The target is a DRTGG domain-containing protein from Erysipelotrichaceae.

Target sequence: MKLKQLLQLIDGTALTPYDENQEFNYVFASDLMSDVLALVQKDSDQTVLVTGLCNAQSLRTADMLDIGTVLYVRDKHVSDEDLQLAESMGLTLLATRCTMYETCGLLYGHGLKPVEKA

Starting nanobody, numbered sequentially along the chain: EVQLVESGGGVVQPGGSLRLSCAASGSIGSINIMAWYRQAPGKQRELVALIYSSGNTTSADSVKGRFTISRVNAKDTVYLQMNSLRPEDTALYYCYMLIRSGGRYGMYWGQGTLVTVSS

Predicted complex (target, then binder):
């Protein structure tokens, strides 16, 4: 799924510069970054991290794992500091008004797969 | 609805200068990011310069030292001072703003202003 299609599907907004043609095949959704670190072990460049944890911890976790795209649910406010941090790491940040369950349901229902189990 | 109104484009000789401006109308809320993008014929749109509400800026390497972005928050207006213009700077220049209003983010684009640098 291309980023342009993903944004249209979830009524989303890009909070950083982005490539409309970036492709994704996988989603991992969690508010617990220790689970992200443990369970996203491959194909991180094709994975969207979906989270309600809107702070530098989720950005550092994504950067550490080479997860290039983070999607924040419920239109949570992202500070100017975190916007600048994400850009400095080359991360793409997205926001949606959808809840976690609604977001996951839309993405799964339109062909994005869970990350492969370890 | 928020509308972005751009001005300042035109035709200029190499080495010349132009100043682009863009004002948001109907803006309610905080403007987190103001930016200028450009698109040359047959090329992808690229970021030229970006300014945060803090005043911190980022510029593309190709324009560093020649272009300066600035913003006036009281007027909801962003400027791009373009100096030492080159034929490679010829493009349609788009104003962009990221605005948070009513607990939601929105991306807003202007219609573009044409800059032509020709000898």
């Amino acid at each position: 799924m291309k980023l342009k299609q993903l944004l249209q599907l979830i009524d989303g907004t890009a909070l950083t510069p982005y490539d409309e043609n970036q492709e994704f095949n996988y989603v991992f959704a969690s508010d617990l970054m220790s689970d992200v670190l443990a369970l996203v072990q491959k194909d991180s460049d094709q994975t969207v991290l979906v989270t309600g944890l809107c702070n530098a911890q989720s950005l550092r976790t994504a950067d550490m794992l080479d997860i290039g795209t983070v999607l924040y649910v419920r239109d949570k406010h992202v500070s100017d500091e975190d916007l600048q941090l994400a850009e400095s790491m080359g991360l793409t940040l997205l926001a949606t008004r959808c809840t976690m369950y609604e977001t996951c349901g839309l993405l799964y229902g339109h062909g994005l797969k869970p990350v492969e189990k370890a | 609805e928020v509308q972005l109104v751009e001005s300042g484009g035109g035709v200029v000789q190499p080495g010349g200068s132009l100043r682009l401006s863009c004002a948001a109308s109907g803006s309610i809320g905080s403007i987190n990011i103001m930016a200028w993008y450009r698109q040359a014929p047959g090329k992808q749109r690229e970021l030229v310069a970006l300014i945060y509400s803090s005043g911190n800026t980022t510029s593309a390497d190709s324009v560093k030292g020649r272009f300066t972005i600035s913003r006036v928050n009281a007027k909801d207006t962003v400027y791009l001072q373009m100096n030492s213009l080159r034929p490679e700077d010829t493009a349609l220049y788009y104003c962009y703003m990221l605005i948070r209003s009513g607990g939601r983010y929105g991306m807003y684009w202007g219609q573009g202003t044409l800059v032509t640098v020709s000898s």

The structures and binding effects described here may be plausible, but all are computed and none has been measured.

The first candidate carries L98Y in the binder's CDR3 loop, and predicted affinity falls. The original leucine rests against the target's Leu15, pairing one branched hydrocarbon side chain with another. With tyrosine there, the complex cannot be modelled with confidence, so the new contacts are unknown. A long, flat ring with a polar tip may simply fit this spot less well. The starting design remains the parent sequence, the one on which the next replacement is made.

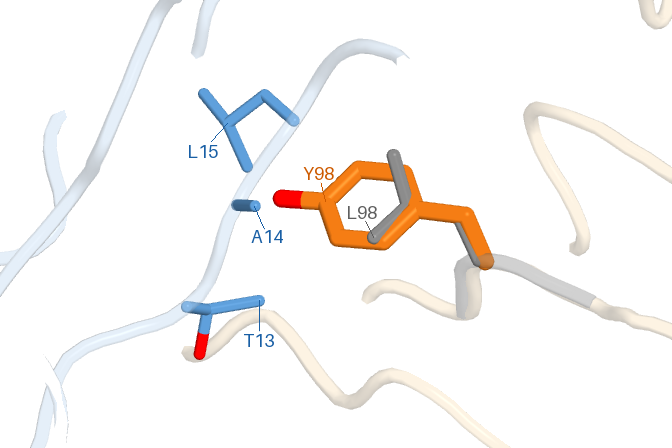
L98Y laid onto the parent's pose near target Thr13, Ala14 and Leu15, with the old side chain gray, the new one orange and target residues blue. Each close-up shows one of several predicted models, with close polar atoms joined by dashes; some don't hold up in repeat predictions, and the text doesn't count them.

N56R, in CDR2, leaves predicted affinity about where it was. The binder's asparagine both lies against the target's Gln84 and hydrogen-bonds to it. Arginine keeps the packing, loses the hydrogen bond and reaches the target's Glu87 to form a salt bridge. The gain and loss may roughly cancel, and the replacement is not kept.

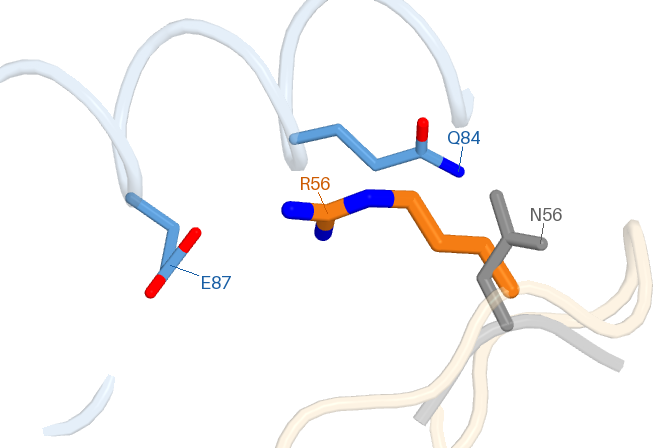
N56R beside the target's Gln84 and Glu87.

With Y105M in CDR3, predicted affinity drops. The binder's Tyr105 nestles against the target's Thr13, Leu15 and His77. Its backbone hydrogen-bonds to Thr13, and its side chain to the backbone of target Val78. Methionine yields no reliable binding geometry, perhaps because it offers neither the ring's broad surface nor the hydroxyl group.

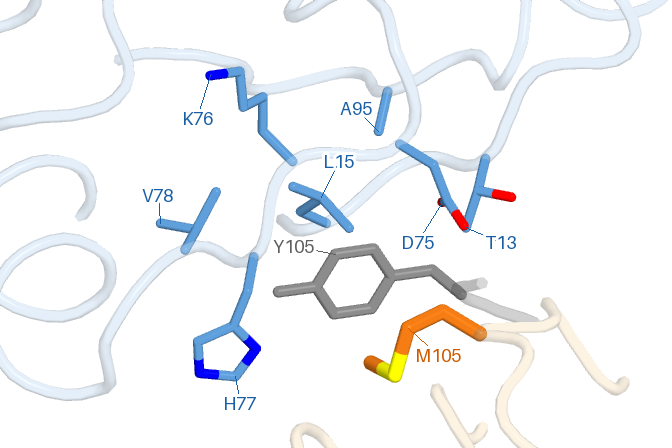
Y105M among target residues including Thr13, Leu15, His77 and Val78.

Y105W also lowers predicted affinity. Tryptophan preserves an aromatic surface that could in principle cover the target's Leu15 and His77, but this candidate's placement is uncertain. Its rings are bulkier and its hydrogen-bond donor sits elsewhere, which suggests that being aromatic is not enough to stand in for tyrosine.

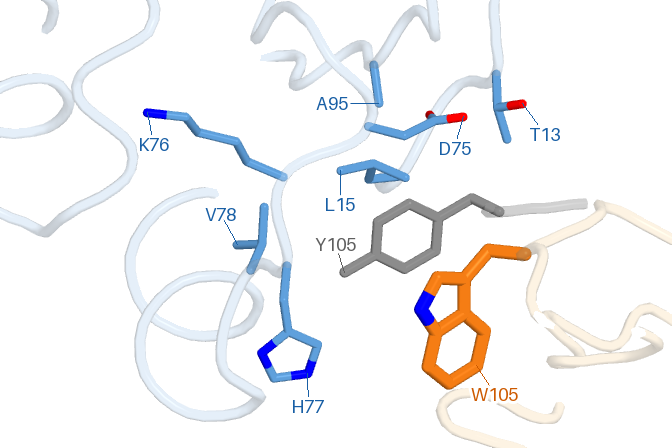
Y105W overlaid on the parent's pose, near target Thr13, Leu15, His77 and Val78.

The next candidate has T58V in CDR2, and predicted affinity rises. Threonine only grazes the target's Glu87, whereas valine packs against it. The two side chains have nearly the same shape, with a methyl group taking the place of a hydroxyl. Although glutamate is charged at its tip, its stem is hydrocarbon, and that may make valine the more suitable neighbor. T58V becomes part of the parent sequence.

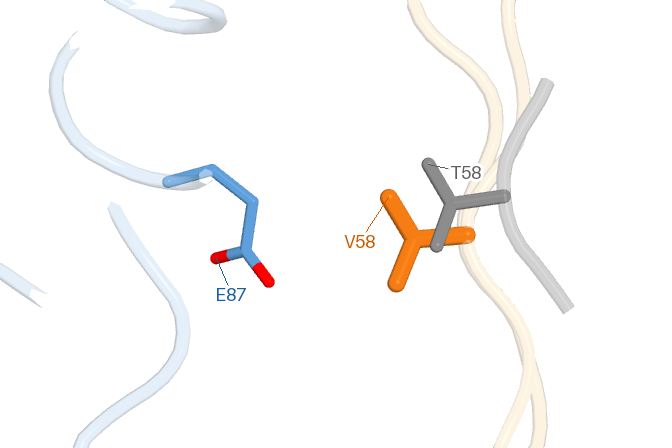
T58V next to the target's Glu87.

On this new parent, L98W sends predicted affinity sharply down. Leucine's contact with the target's Leu15 gives way to a complex too uncertain to interpret. Tryptophan is strongly hydrophobic but much larger, so a reasonable guess is that it cannot occupy leucine's place without disturbing the surrounding fit.

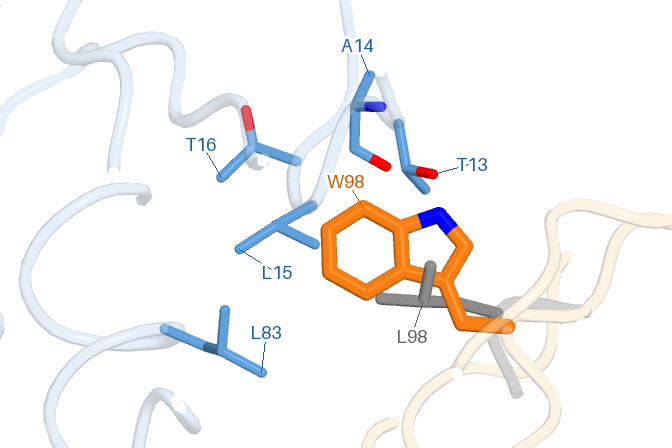
L98W laid onto the parent's pose, with target Thr13 through Thr16 and Leu83.

Y105L brings a large fall in predicted affinity. In the current parent, the tyrosine lies against the target's Thr13 and Leu15 and still hydrogen-bonds to Thr13 and the Val78 backbone. No dependable pose emerges with leucine. It could supply nonpolar surface, but it is shorter and its side chain cannot hydrogen-bond, again pointing to the value of a ring tipped with a hydroxyl.

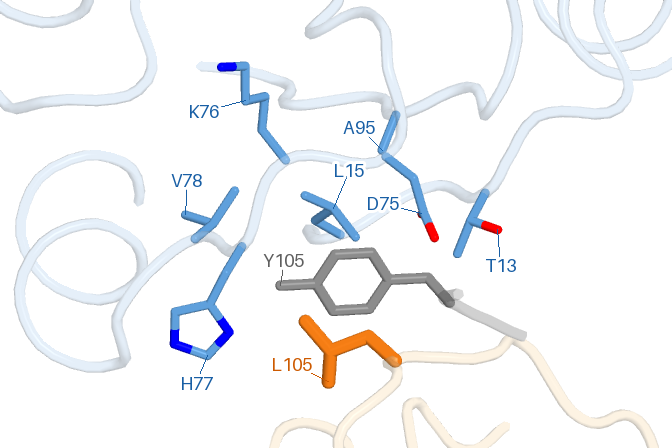
Y105L with nearby target residues, including Thr13, Leu15 and Val78.

When L98K is tried, predicted affinity falls steeply. Lysine puts a positive charge where leucine meets the target's nonpolar Leu15, and its own contacts cannot be established. Drawing a charge out of water is costly, which may add to the penalty for losing leucine's shape.

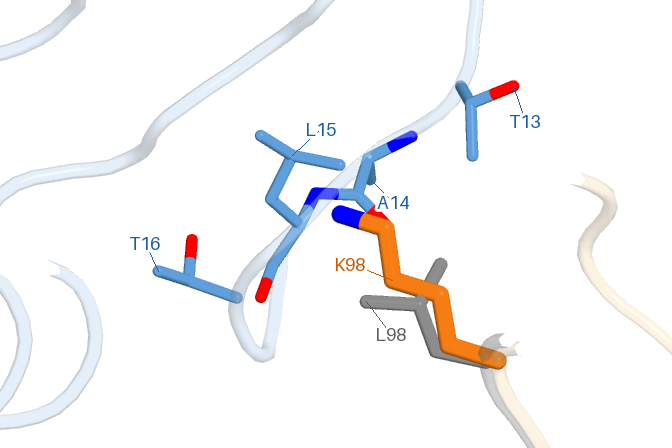
L98K superimposed on the parent's pose beside target Thr13 through Thr16.

G103I, also in CDR3, cuts predicted affinity heavily. The glycine only brushes the target's Asp75, and the isoleucine candidate has no trustworthy pose, so contacts do not explain the result. Glycine can adopt backbone angles that are difficult for other residues, and the loop may depend on that freedom.

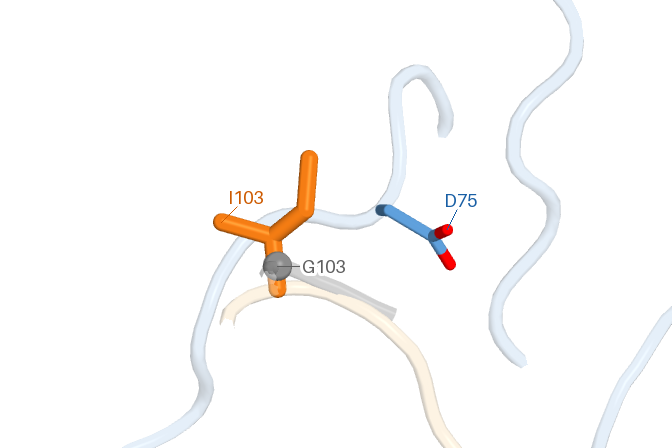
G103I near the target's Asp75.

One position along, R104K produces a large drop in predicted affinity. The parent's arginine forms a salt bridge with the target's Asp11 and leans on its Asp75 and Arg97, despite the like charge of the latter. Lysine keeps the positive charge, yet the binder can no longer be placed with confidence. Arginine's reach or its flat guanidinium group may therefore matter beyond charge alone.

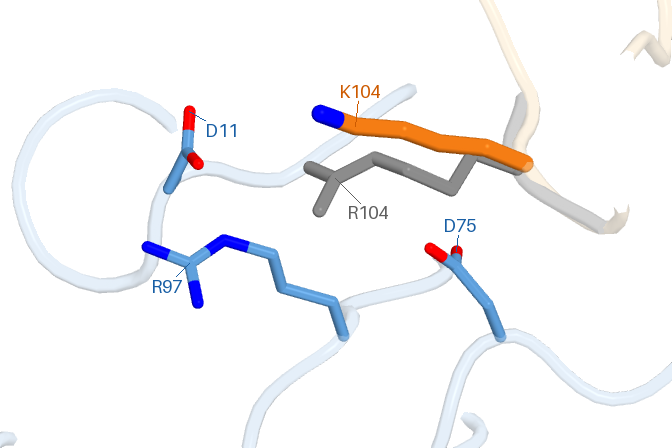
R104K with the target's Asp11, Asp75 and Arg97.

With R100S, predicted affinity falls far below the parent's. This CDR3 arginine hydrogen-bonds to the backbone of the target's Asp75 and lies along its His77. The serine candidate gives no clear picture of binding. Serine can donate a hydrogen bond too, but it is probably too short to reach that backbone or cover the histidine.

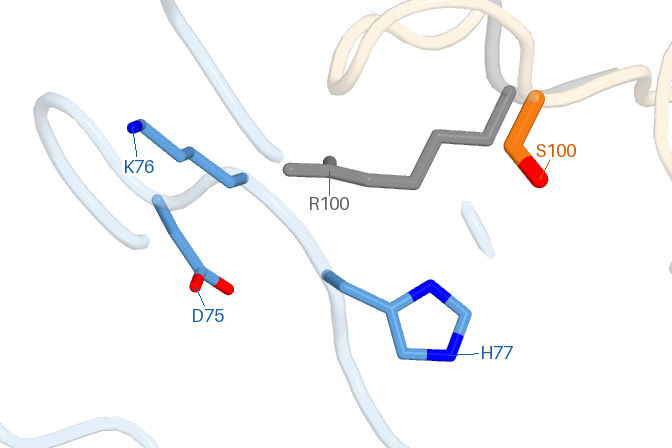
R100S beside the target's Asp75, Lys76 and His77.

L98M lowers predicted affinity. Methionine is often a mild substitute for leucine, being nonpolar and similar in volume, but here the packing against target Leu15 gives way to an uncertain pose. Since methionine is unbranched and more flexible, the result suggests that leucine's compact, forked shape counts as well as its greasiness.

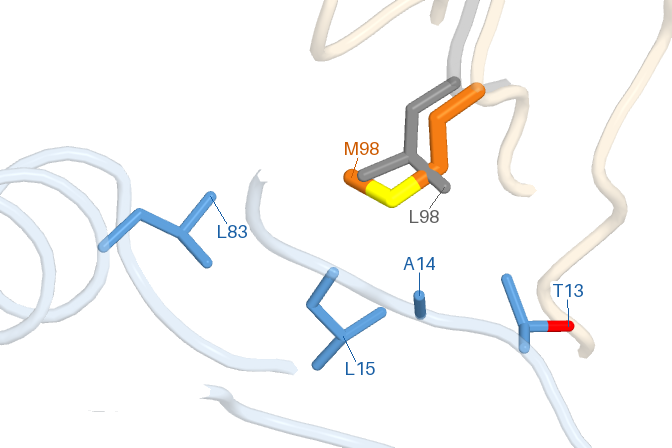
L98M with target Thr13, Ala14, Leu15 and Leu83.

The candidate with G103R shows a steep fall in predicted affinity. Glycine's glancing contact with the target's Asp75 might seem to invite a positive side chain, but no credible arrangement emerges to support a salt bridge. With residues as different as isoleucine and arginine both faring badly, the loss of glycine itself is the likelier cause.

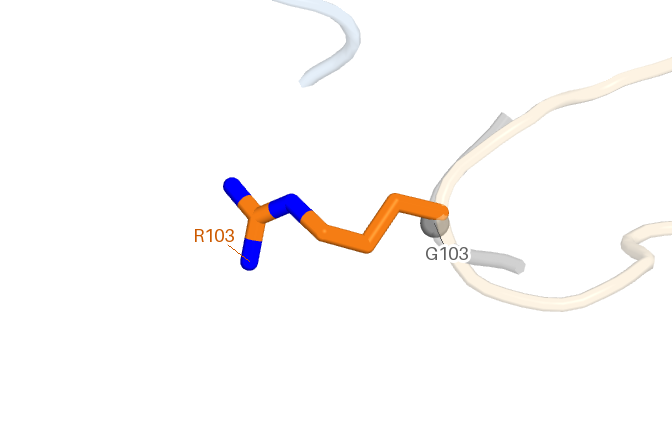
G103R, with no target residue close enough to be drawn.

In CDR2, Y52K greatly reduces predicted affinity. The binder's tyrosine sits against Leu83 and Gln84 on a target helix, while lysine's contacts remain unresolved. A thin, charged chain is presumably a poor substitute for a broad ring on this surface, even with the target's acidic Glu87 nearby.

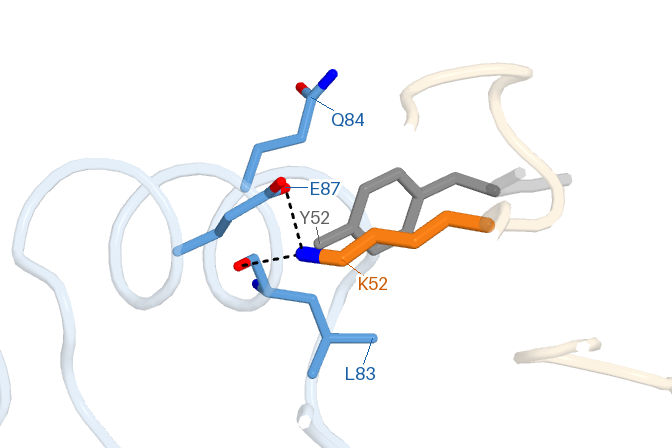
Y52K beside the target's Leu83, Gln84 and Glu87.

N32D, in CDR1, raises predicted affinity. Asparagine makes only faint contact with the target's Asp80 and Leu83, and aspartate does much the same while also skimming target His77. Elsewhere, the binder's Ser54 gains a hydrogen bond to target Asp80. The direct contacts explain little, so the benefit may come from a small adjustment in how the neighboring loops sit. N32D joins T58V in the parent sequence.

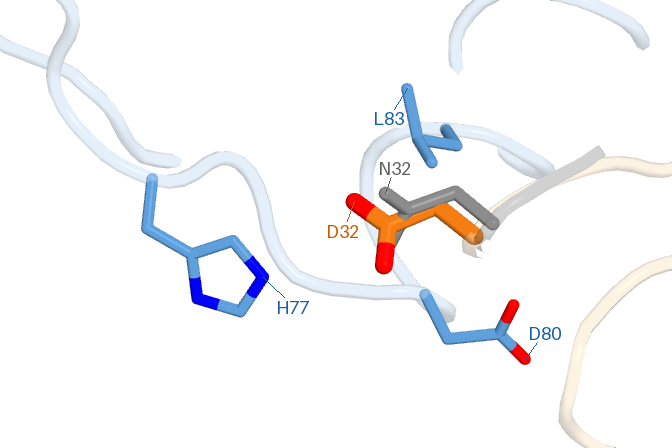
N32D near the target's His77, Asp80 and Leu83.

Against that parent, Y52R makes predicted affinity plunge. The tyrosine now touches the target's Asp80 as well as Leu83 and Gln84. Arginine could in principle pair with an acidic residue here, but no convincing pose results. As with lysine, a flexible positive side chain seems unable to reproduce the ring's fit against the helix.

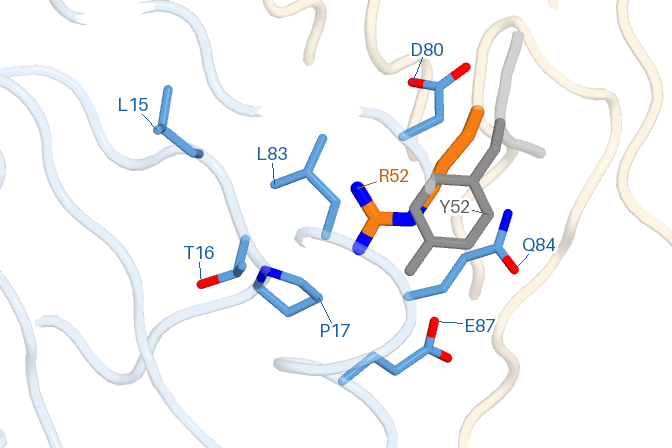
Y52R with target residues including Pro17, Asp80, Leu83, Gln84 and Glu87.

Next comes L98F, and predicted affinity drops a long way. Leucine still rests on the target's Leu15 in the parent, whereas phenylalanine leaves the binding geometry in doubt. Phenylalanine lacks tyrosine's hydroxyl, so polarity alone is unlikely to explain the earlier loss with L98Y. Shape is the explanation that best fits every replacement at this position.

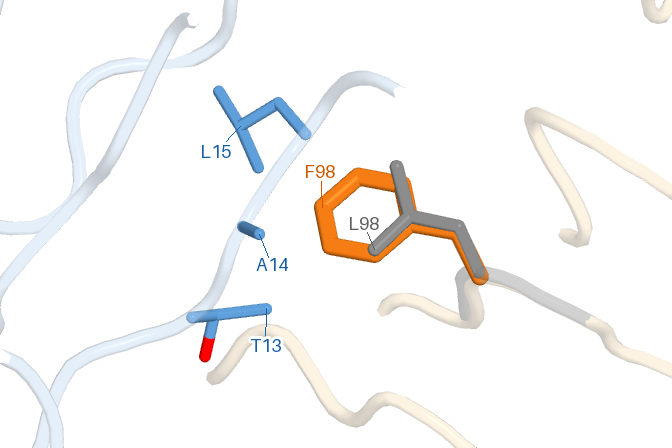
L98F laid onto the parent's pose near target Thr13, Ala14 and Leu15.

With R100Y, predicted affinity rises sharply. Tyrosine does the same jobs as arginine, hydrogen-bonding to the backbone of target Asp75 and lying against His77, but the contacts around it shift. The binder's Asp32 gains a hydrogen bond to target His77 and settles against target Leu83. The binder's Tyr105 also switches its backbone hydrogen bond from target Thr13 to Asp75. A stiffer, neutral ring may provide the reach that serine lacked while helping its neighbors seat more closely. The replacement is kept.

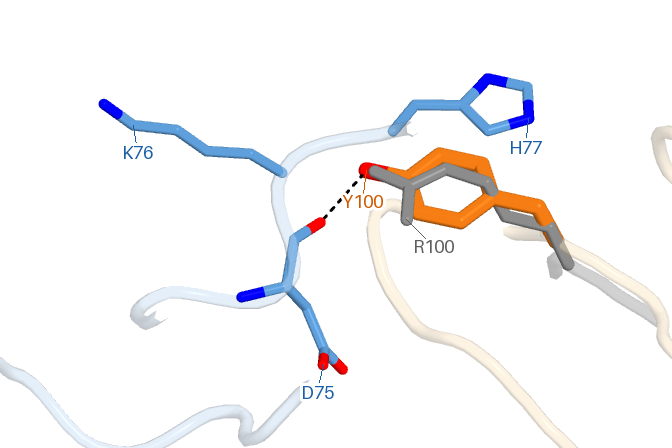
R100Y beside the target's Asp75, Lys76 and His77.

The best design overall is N32D/T58V/R100Y. Its predicted affinity is far above that of the starting nanobody, and its interface is modelled with confidence.

Final sequence: EVQLVESGGGVVQPGGSLRLSCAASGSIGSIDIMAWYRQAPGKQRELVALIYSSGNTVSADSVKGRFTISRVNAKDTVYLQMNSLRPEDTALYYCYMLIYSGGRYGMYWGQGTLVTVSS

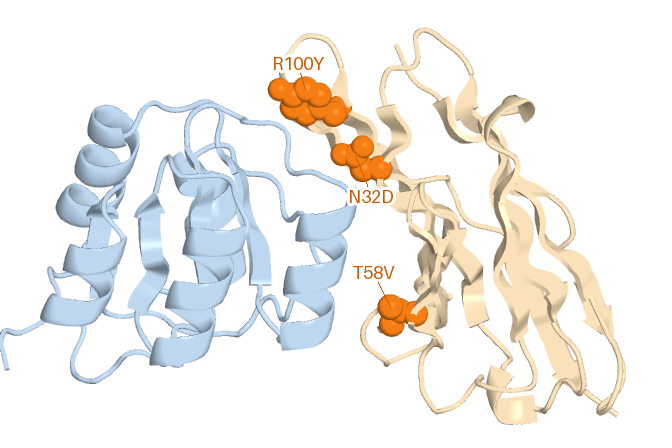
The whole final complex, with the target pale blue, the binder pale orange and the side chains of N32D/T58V/R100Y as orange spheres.

The predictions favor a binder whose CDR3 combines close packing with hydrogen bonds to the target's loop backbone. Tyrosine suits binder positions 100 and 105: Tyr100 covers target His77 and bonds to the Asp75 backbone, while Tyr105 contacts target Thr13, Leu15, His77 and Ala95 and bonds to Asp75 and Val78. Position 98 favors leucine against target Leu15, and position 103 favors glycine, possibly for loop shape. Arginine is preferred to lysine at 104, although the final contacts do not show why: its salt bridge is gone, and it remains near the target's like-charged Arg97.

Along the target's helix, the favored binder residues are tyrosine at 52 against Leu83 and Gln84, a small nonpolar valine at 58 against Glu87, and aspartate at 32 spanning Leu83 and the nearby loop's His77. The binder's Ser53, Ser54 and Asn56 supply hydrogen bonds in the region of target Asp80 and Gln84, and arginine at 56 offers no predicted advantage. Further packing comes from binder Leu47 and Leu50 on target Pro17, and binder Met107 on target Thr13 and Ala14, though no candidate tests alternatives there.

The predictions argue against aromatic or long, unbranched residues at binder position 98, a side chain as short as serine at 100, bulk at 103, positive charge at 52 and giving up tyrosine at 105. Even conservative replacements can lower predicted affinity, so this surface appears to reward the particular shape and reach of a side chain more than its general chemical class.